# Nanobody side chains at the surface of a Hyphomicrobiales DNA-binding protein

An arginine projects from a loop at one end of this site on a DNA-binding protein from Hyphomicrobiales. Beyond it lie a partly polar helix and a hydrophobic patch containing two adjacent phenylalanines. The binder was a 120-residue nanobody, numbered sequentially along its chain.

Target sequence: MKIQAEPPIDLVWGAAEIGKEINRKPRQTFHMLESGLLPARKVGNQWVAERGKLRAFFLGDGEQAA

Starting nanobody: QVQLQESGGGSVQAGGSLRLSCVASGSTSRIRLTDWYRQAPGKQRELVAGIMRDGDTNYGDFVKGRFTISRDNAKNTVYLQMDSLKPEDTAVYYCAAIVRLGPGVNKLYWGHGTQVTVSS

Computed backbone of the complex, before any changes:
């Protein structure tokens, strides 16, 4: 069986690493993640987010005009 | 919907102080986090400080104790007290808020920005 590689999804693993993307310290980042405020998922015991989605969320994704 | 209005910007000499205000209107009970960002010409926008609804706060490393974020829920206002200002603090300061619109649904709203200019 052959698995075709798709373009890599650029994942950021862990609350601390997600926090670095959004310029926040690990404790507040974890609090935001546990409060469901960021575009991220919990996989096992670890938070994961796609870098592009984190950035788009904080740029307001242009769709804020509604 | 939430509208955010910043005020308190202006010109000040190095070492001086300013207090920025961000007044929220609309569905303010659904705000979960309010941030201050700043953007200097030719630079990327950067987080200055944030305060969550439960009072938890966060600061950018460059702040180094010089700024304090606080909130007055009765006035729907978040403040940024800026002390010991330096010329590198010159920027447009933006208020932003994460609003819970529904289960798993959040939206970030931005204010217009207020200019802060610090002279040597």
């Amino acid at each position: 069986m052959k698995i075709q590689a798709e373009p890599p999804i650029d994942l950021v693993w862990g609350a601390a690493e997600i926090g670095k993307e959004i310029n926040r310290k690990p404790r507040q980042t974890f609090h935001m993640l546990e409060s469901g405020l960021l575009p991220a998922r919990k996989v096992g015991n670890q938070w994961v987010a796609e870098r592009g989605k984190l950035r788009a969320f904080f740029l307001g994704d242009g769709e804020q005009a509604a | 919907q939430v509208q955010l209005q910043e005020s308190g910007g202006g010109s000040v000499q190095a070492g001086g102080s300013l207090r920025l205000s961000c007044v929220a209107s609309g569905s303010t009970s659904r705000i979960r986090l309010t941030d201050w960002y700043r953007q200097a010409p030719g630079k990327q926008r950067e987080l200055v400080a944030g305060i969550m609804r439960d009072g938890d706060t966060n600061y950018g490393d460059f702040v180094k104790g010089r700024f304090t974020i606080s909130r007055d829920n009765a006035k729907n206002t978040v403040y940024l007290q800026m002390d010991s200002l330096k010329p590198e603090d010159t920027a447009v300061y933006y208020c932003a808020a994460i609003v819970r619109l529904g289960p798993g649904v959040n939206k970030l709203y931005w204010g217009h920005g207020t200019q802060v200019t610090v002279s040597s």

All structures and binding changes described here were predicted by computation, not observed in experiments.

In the starting model, binder D35 formed a salt bridge with that arginine, target R24. CDR2 lay along target Q28, H31 and M32, while CDR3 met target L37, F57 and F58. Each design was built from the best design so far and compared with it.

## CDR2 and the edge of CDR3

D56->S in CDR2 with L108->Q in CDR3 was expected to hurt binding badly. D56 had touched target H31 and made a backbone hydrogen bond to target Q28, while L108 had rested on target F58. No reliable pose emerged, though shortening one side chain and making the other polar plausibly weakened both patches.

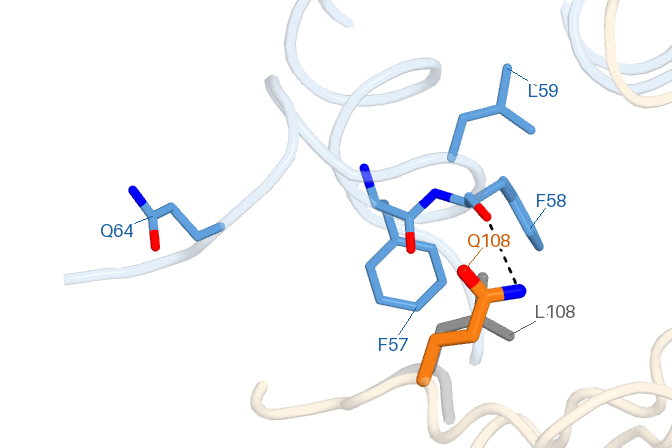
L108->Q near target F57, F58, L59 and Q64, with the old side chain gray, the new one orange and target residues blue. The close-ups each come from a single predicted structure, whose polar contacts are dashed; some don't hold up in repeat predictions, and the text doesn't count them.

Pairing D56->S with T57->I gave weaker predicted binding. Serine only grazed target Q28 and H31, and isoleucine, like threonine, hardly reached Q28. Binder Y59 gained a backbone hydrogen bond to target K25, but binder N106 lost contact with target F57.

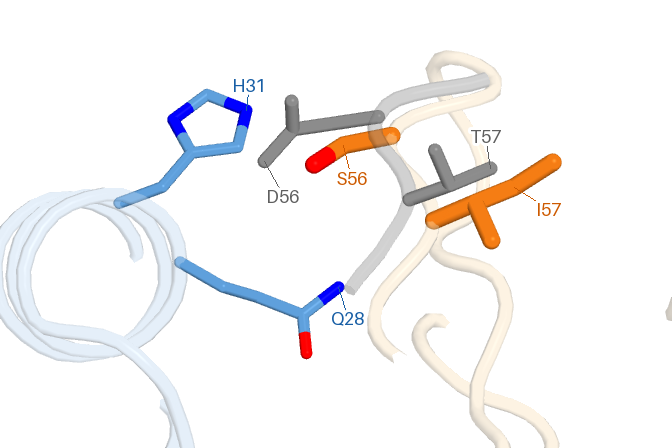
D56->S and T57->I beside target Q28 and H31.

T57->A with N58->R was predicted to be very harmful. Binder N58 had fitted against target R24 and Q28 and hydrogen-bonded to the backbone of K25. The new pose was uncertain, but a long cation may be ill suited to this already positive loop.

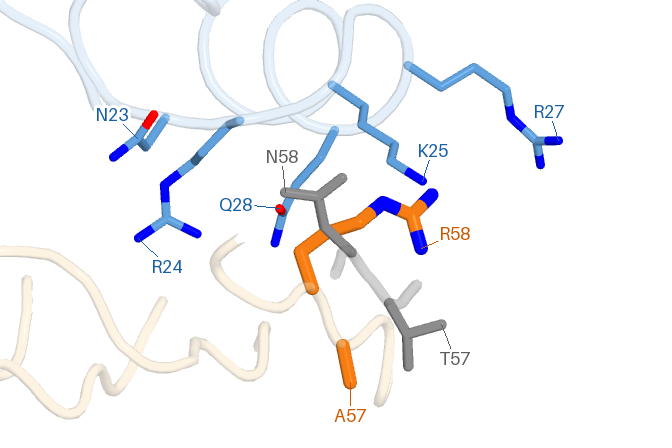
N58->R and T57->A near target R24, K25, R27 and Q28.

## The hydrophobic patch and its polar rim

With M52->Y in CDR2 and N106->I in CDR3, predicted binding was weaker. Tyrosine kept methionine's contacts with target H31 and M32, reached L37 and hydrogen-bonded to the Q28 backbone. Isoleucine added target L38 to the L37 and F57 contacts but could not reproduce asparagine's hydrogen bond to the G36 backbone. Binder D54 also lost its bond to H31, so the extra packing may not have repaid the polar losses.

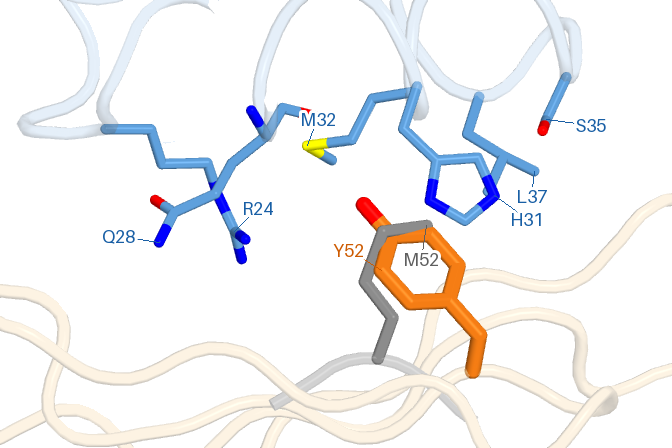
M52->Y among target Q28, H31, M32 and L37.

The CDR3 swaps I98->R and L108->I were expected to hurt severely. The original residues had lain against target F57 and F58, respectively. No dependable pose was found, although placing a charge in this hydrophobic patch was a possible cause.

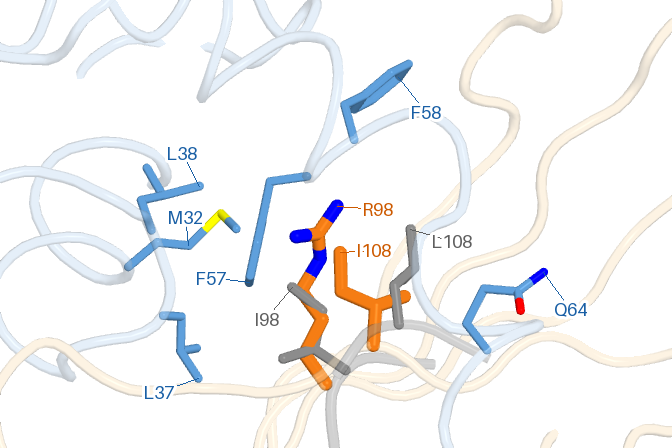
I98->R and L108->I near target L37, F57 and F58.

I98->F with K107->R was predicted to be harmful. Phenylalanine extended the contact from target F57 to M32, L37 and F58, while arginine, like lysine, only brushed target E63. Binder L47 lost target N23, and binder N106 lost F57, suggesting that the ring gained its contacts at other residues' expense.

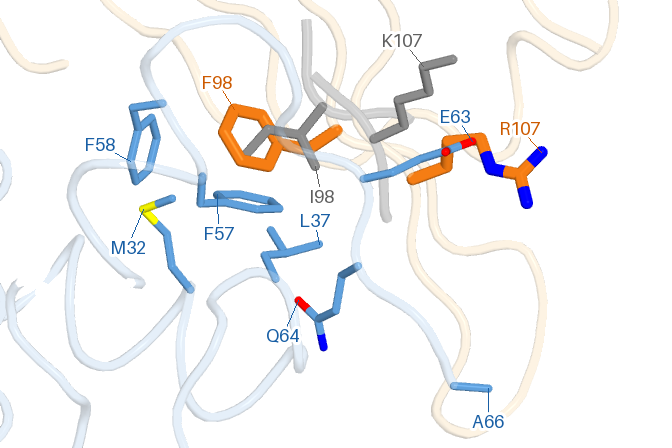
I98->F and K107->R with target M32, L37, F57, F58 and E63.

Predicted binding weakened with R32->Y in CDR1 and L108->V. Tyrosine lay on target L37 as arginine had. Valine touched target F57 instead of F58, perhaps being too short to cover the latter.

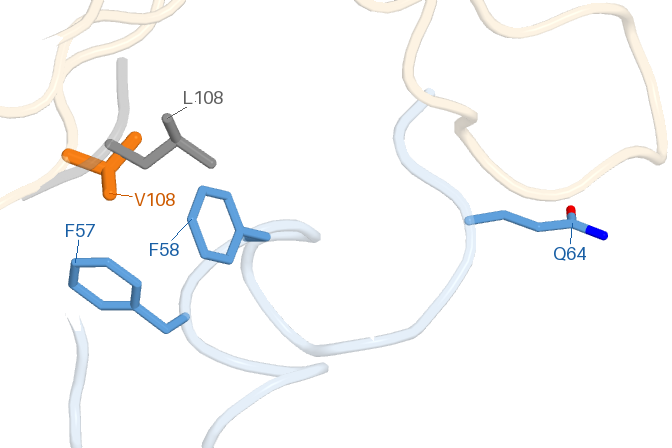
L108->V beside target F57 and F58.

Combining D56->A with L108->V was also expected to hurt. Valine again traded target F58 for F57, while alanine lost the backbone bond to Q28 and scarcely met H31. Both swaps reduced side-chain reach, and either could have been responsible.

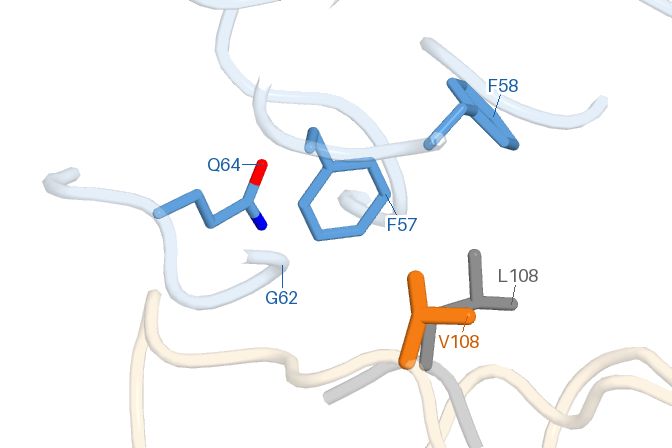
L108->V near target F57, F58, G62 and Q64.

## Contacts with the target's loops and central helix

N58->H with N106->Y made predicted binding much weaker. Both asparagines had hydrogen-bonded to the target backbone, at K25 and G36 respectively. The model could not place this design with confidence, so a poor fit of rings at these sites remained an inference.

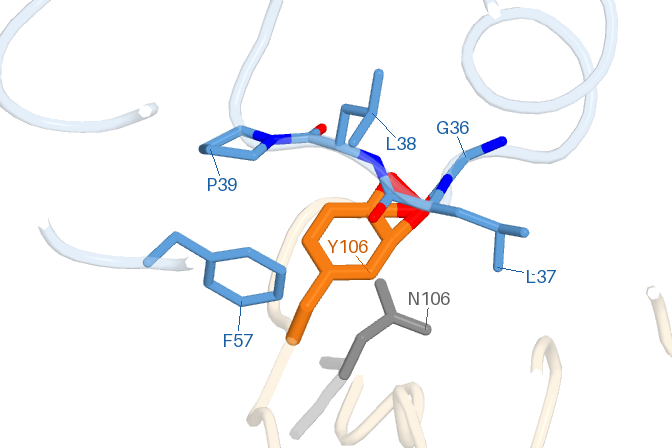
N106->Y near target G36, L37, L38 and F57.

R32->Q with M52->N was predicted to be harmful. Binder R32 had leaned on target L37, and M52 had spanned target Q28, H31 and M32. The pose was unresolved, but shorter polar side chains would probably cover less of this surface.

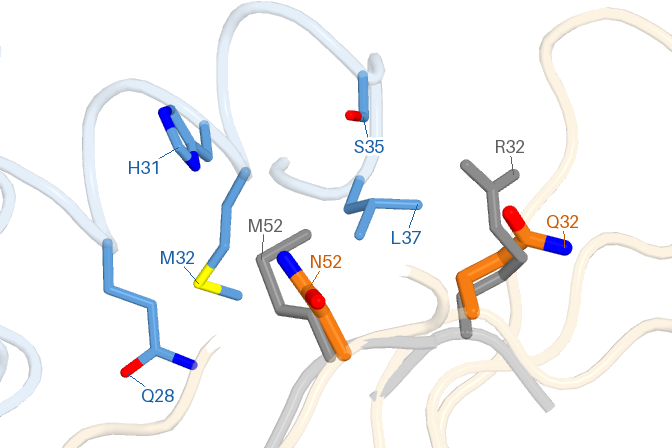
M52->N and R32->Q near target Q28, H31, M32 and L37.

For D56->S with N106->Y, predicted binding was far weaker. These swaps put the contacts with target Q28 and H31 and the hydrogen bond to G36 at risk together. No trustworthy pose was available to show which mattered more.

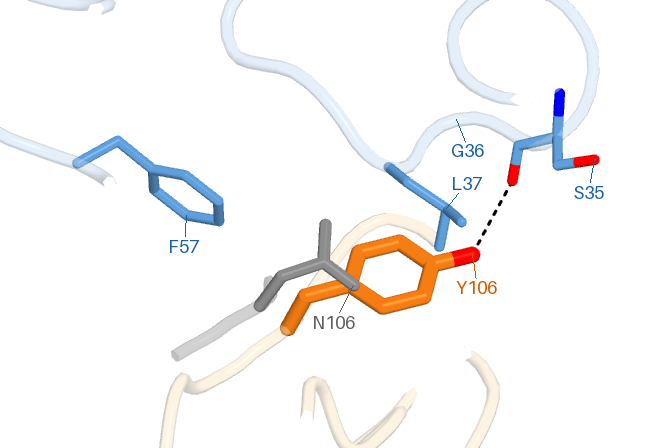
N106->Y beside target S35, G36, L37 and F57.

## The phenylalanine pair and the basic loop

N106->Q with L108->Y was expected to help. Glutamine preserved the hydrogen bond to target G36 and the contacts with L37 and F57. Tyrosine covered both F57 and F58, where leucine had met only F58, so its broad ring plausibly suited the pair.

Elsewhere, binder D61 gained a salt bridge with target K25, I98 reached target L37, and W110 hydrogen-bonded to the target F58 backbone, although L47 lost target N23. Both swaps were carried forward in what became the best design so far.

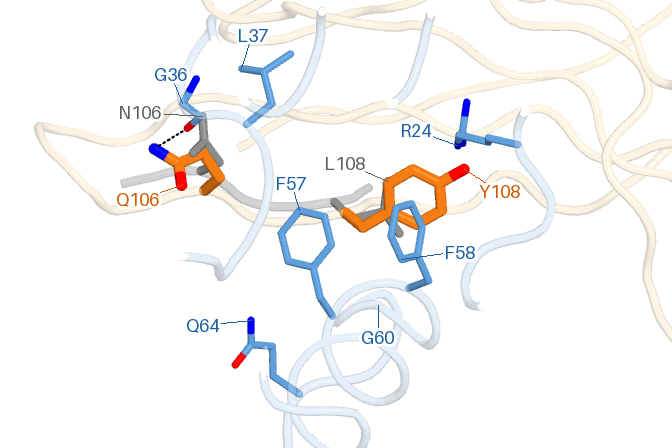
N106->Q and L108->Y with target G36, L37, F57 and F58.

D35->E in CDR1 with I98->L was predicted to be strongly harmful. Binder D35 had paired with target R24, and I98 had nestled against target L37 and F57. The swaps kept charge and hydrophobicity, so length or branching may have mattered, but there was no reliable pose to confirm this.

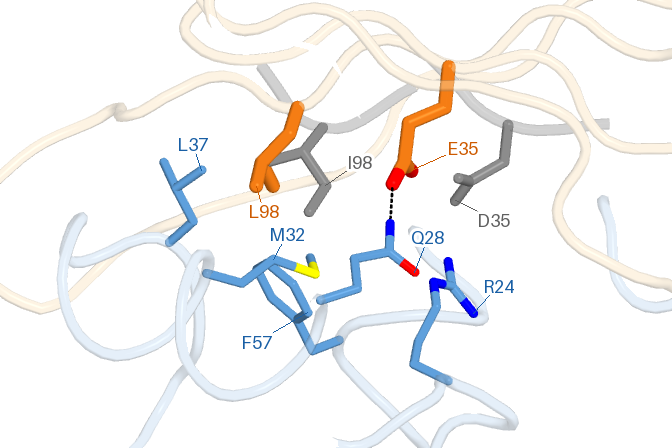
I98->L and D35->E near target R24, L37 and F57.

Predicted binding fell sharply with T57->Q and N58->R. In the best design so far, binder N58 had touched and hydrogen-bonded to target Q28, which T57 hardly reached. As in the earlier N58->R design, the pose was uncertain, consistent with arginine being unwelcome near the basic loop.

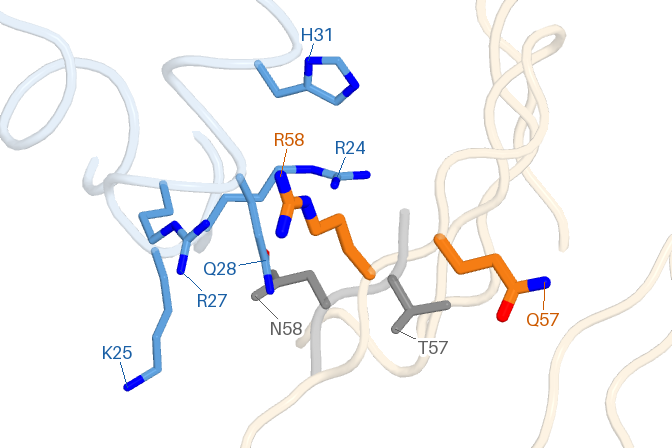
N58->R and T57->Q near target R24, K25, R27 and Q28.

## The G36 backbone and the helix face

R53->K in CDR2 with the reversion Q106->N gave stronger predicted binding. Neither residue at position 53 contacted the target steadily. Asparagine retained the target G36, L37 and F57 contacts and added a backbone-to-backbone hydrogen bond with Q64.

Binder M52 gained packing on target Q28, and D56 gained two hydrogen bonds to it. Meanwhile, N58 lost its bond to Q28, and W110 lost one to the target L59 backbone. These mixed changes did not clearly explain the gain. Both swaps were kept.

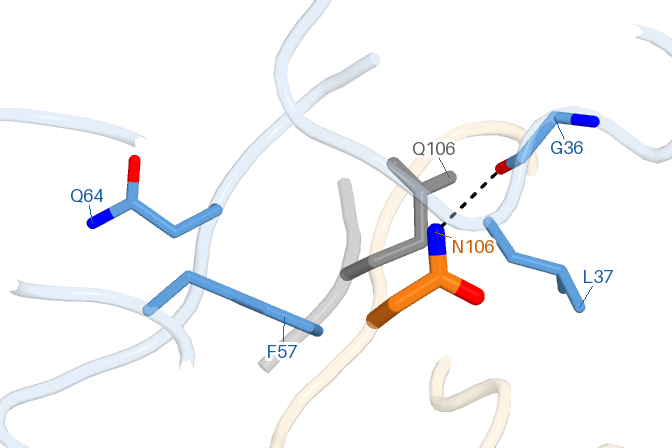
Q106->N beside target G36, L37, F57 and Q64.

D56->L with T57->D was predicted to be helpful. Leucine gave up aspartate's salt bridge with target R27 and side-chain hydrogen bond to Q28, but lay against R27 and H31 and kept the backbone bond to Q28. Since serine and alanine had barely reached H31, bulk may have mattered more here than charge. Binder D57 only skimmed Q28, though its charge could have complemented the nearby basic residues. Both swaps were retained.

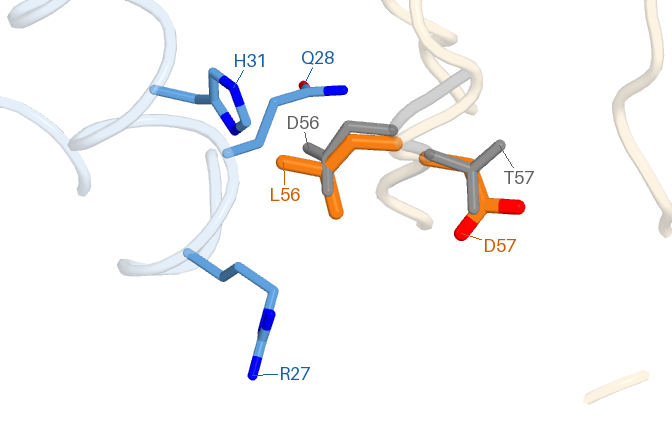
D56->L and T57->D beside target R27, Q28 and H31.

## The complete interface

This last design was the best overall, carrying R53->K, D56->L, T57->D and L108->Y. Its predicted binding was much stronger than the starting nanobody's, and its interface was modelled with confidence.

Final nanobody: QVQLQESGGGSVQAGGSLRLSCVASGSTSRIRLTDWYRQAPGKQRELVAGIMKDGLDNYGDFVKGRFTISRDNAKNTVYLQMDSLKPEDTAVYYCAAIVRLGPGVNKYYWGHGTQVTVSS

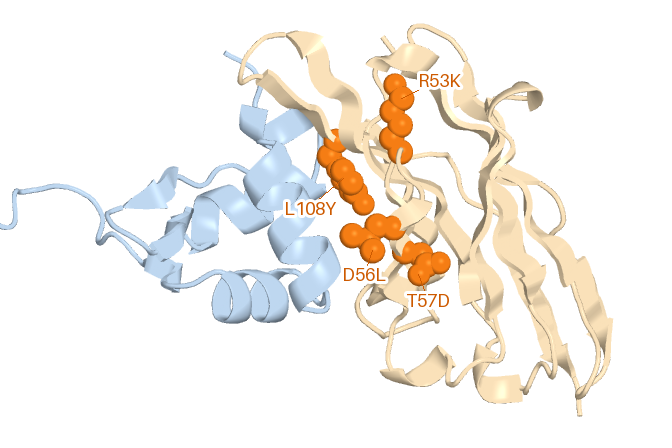
The final complex, with the target pale blue, the binder pale orange and side chains that differ from the start as orange spheres.

## What the target wants from a binder

Every design combined two swaps, so preferences at single positions remained inferences. On the hydrophobic patch, the predictions favored an aromatic residue at binder position 108 across target F57 and F58, and isoleucine at 98 against L37 and F57. They also favored an amide at 106 to hydrogen-bond to the target G36 backbone, with binder R32 resting on L37.

Along the helix, the favored arrangement had binder M52 against target Q28, H31 and M32, D54 hydrogen-bonded to H31, and leucine at 56 against R27 and H31. At the basic loop, it paired binder D35 and D61 with target R24 and K25, with compact N58 bonded to the K25 backbone.

The predictions disfavored designs with serine or alanine at binder position 56, arginine or histidine at 58, and isoleucine or tyrosine at 106. The same held for glutamine, valine or isoleucine at 108, and for every replacement tried at 32, 35, 52 and 98.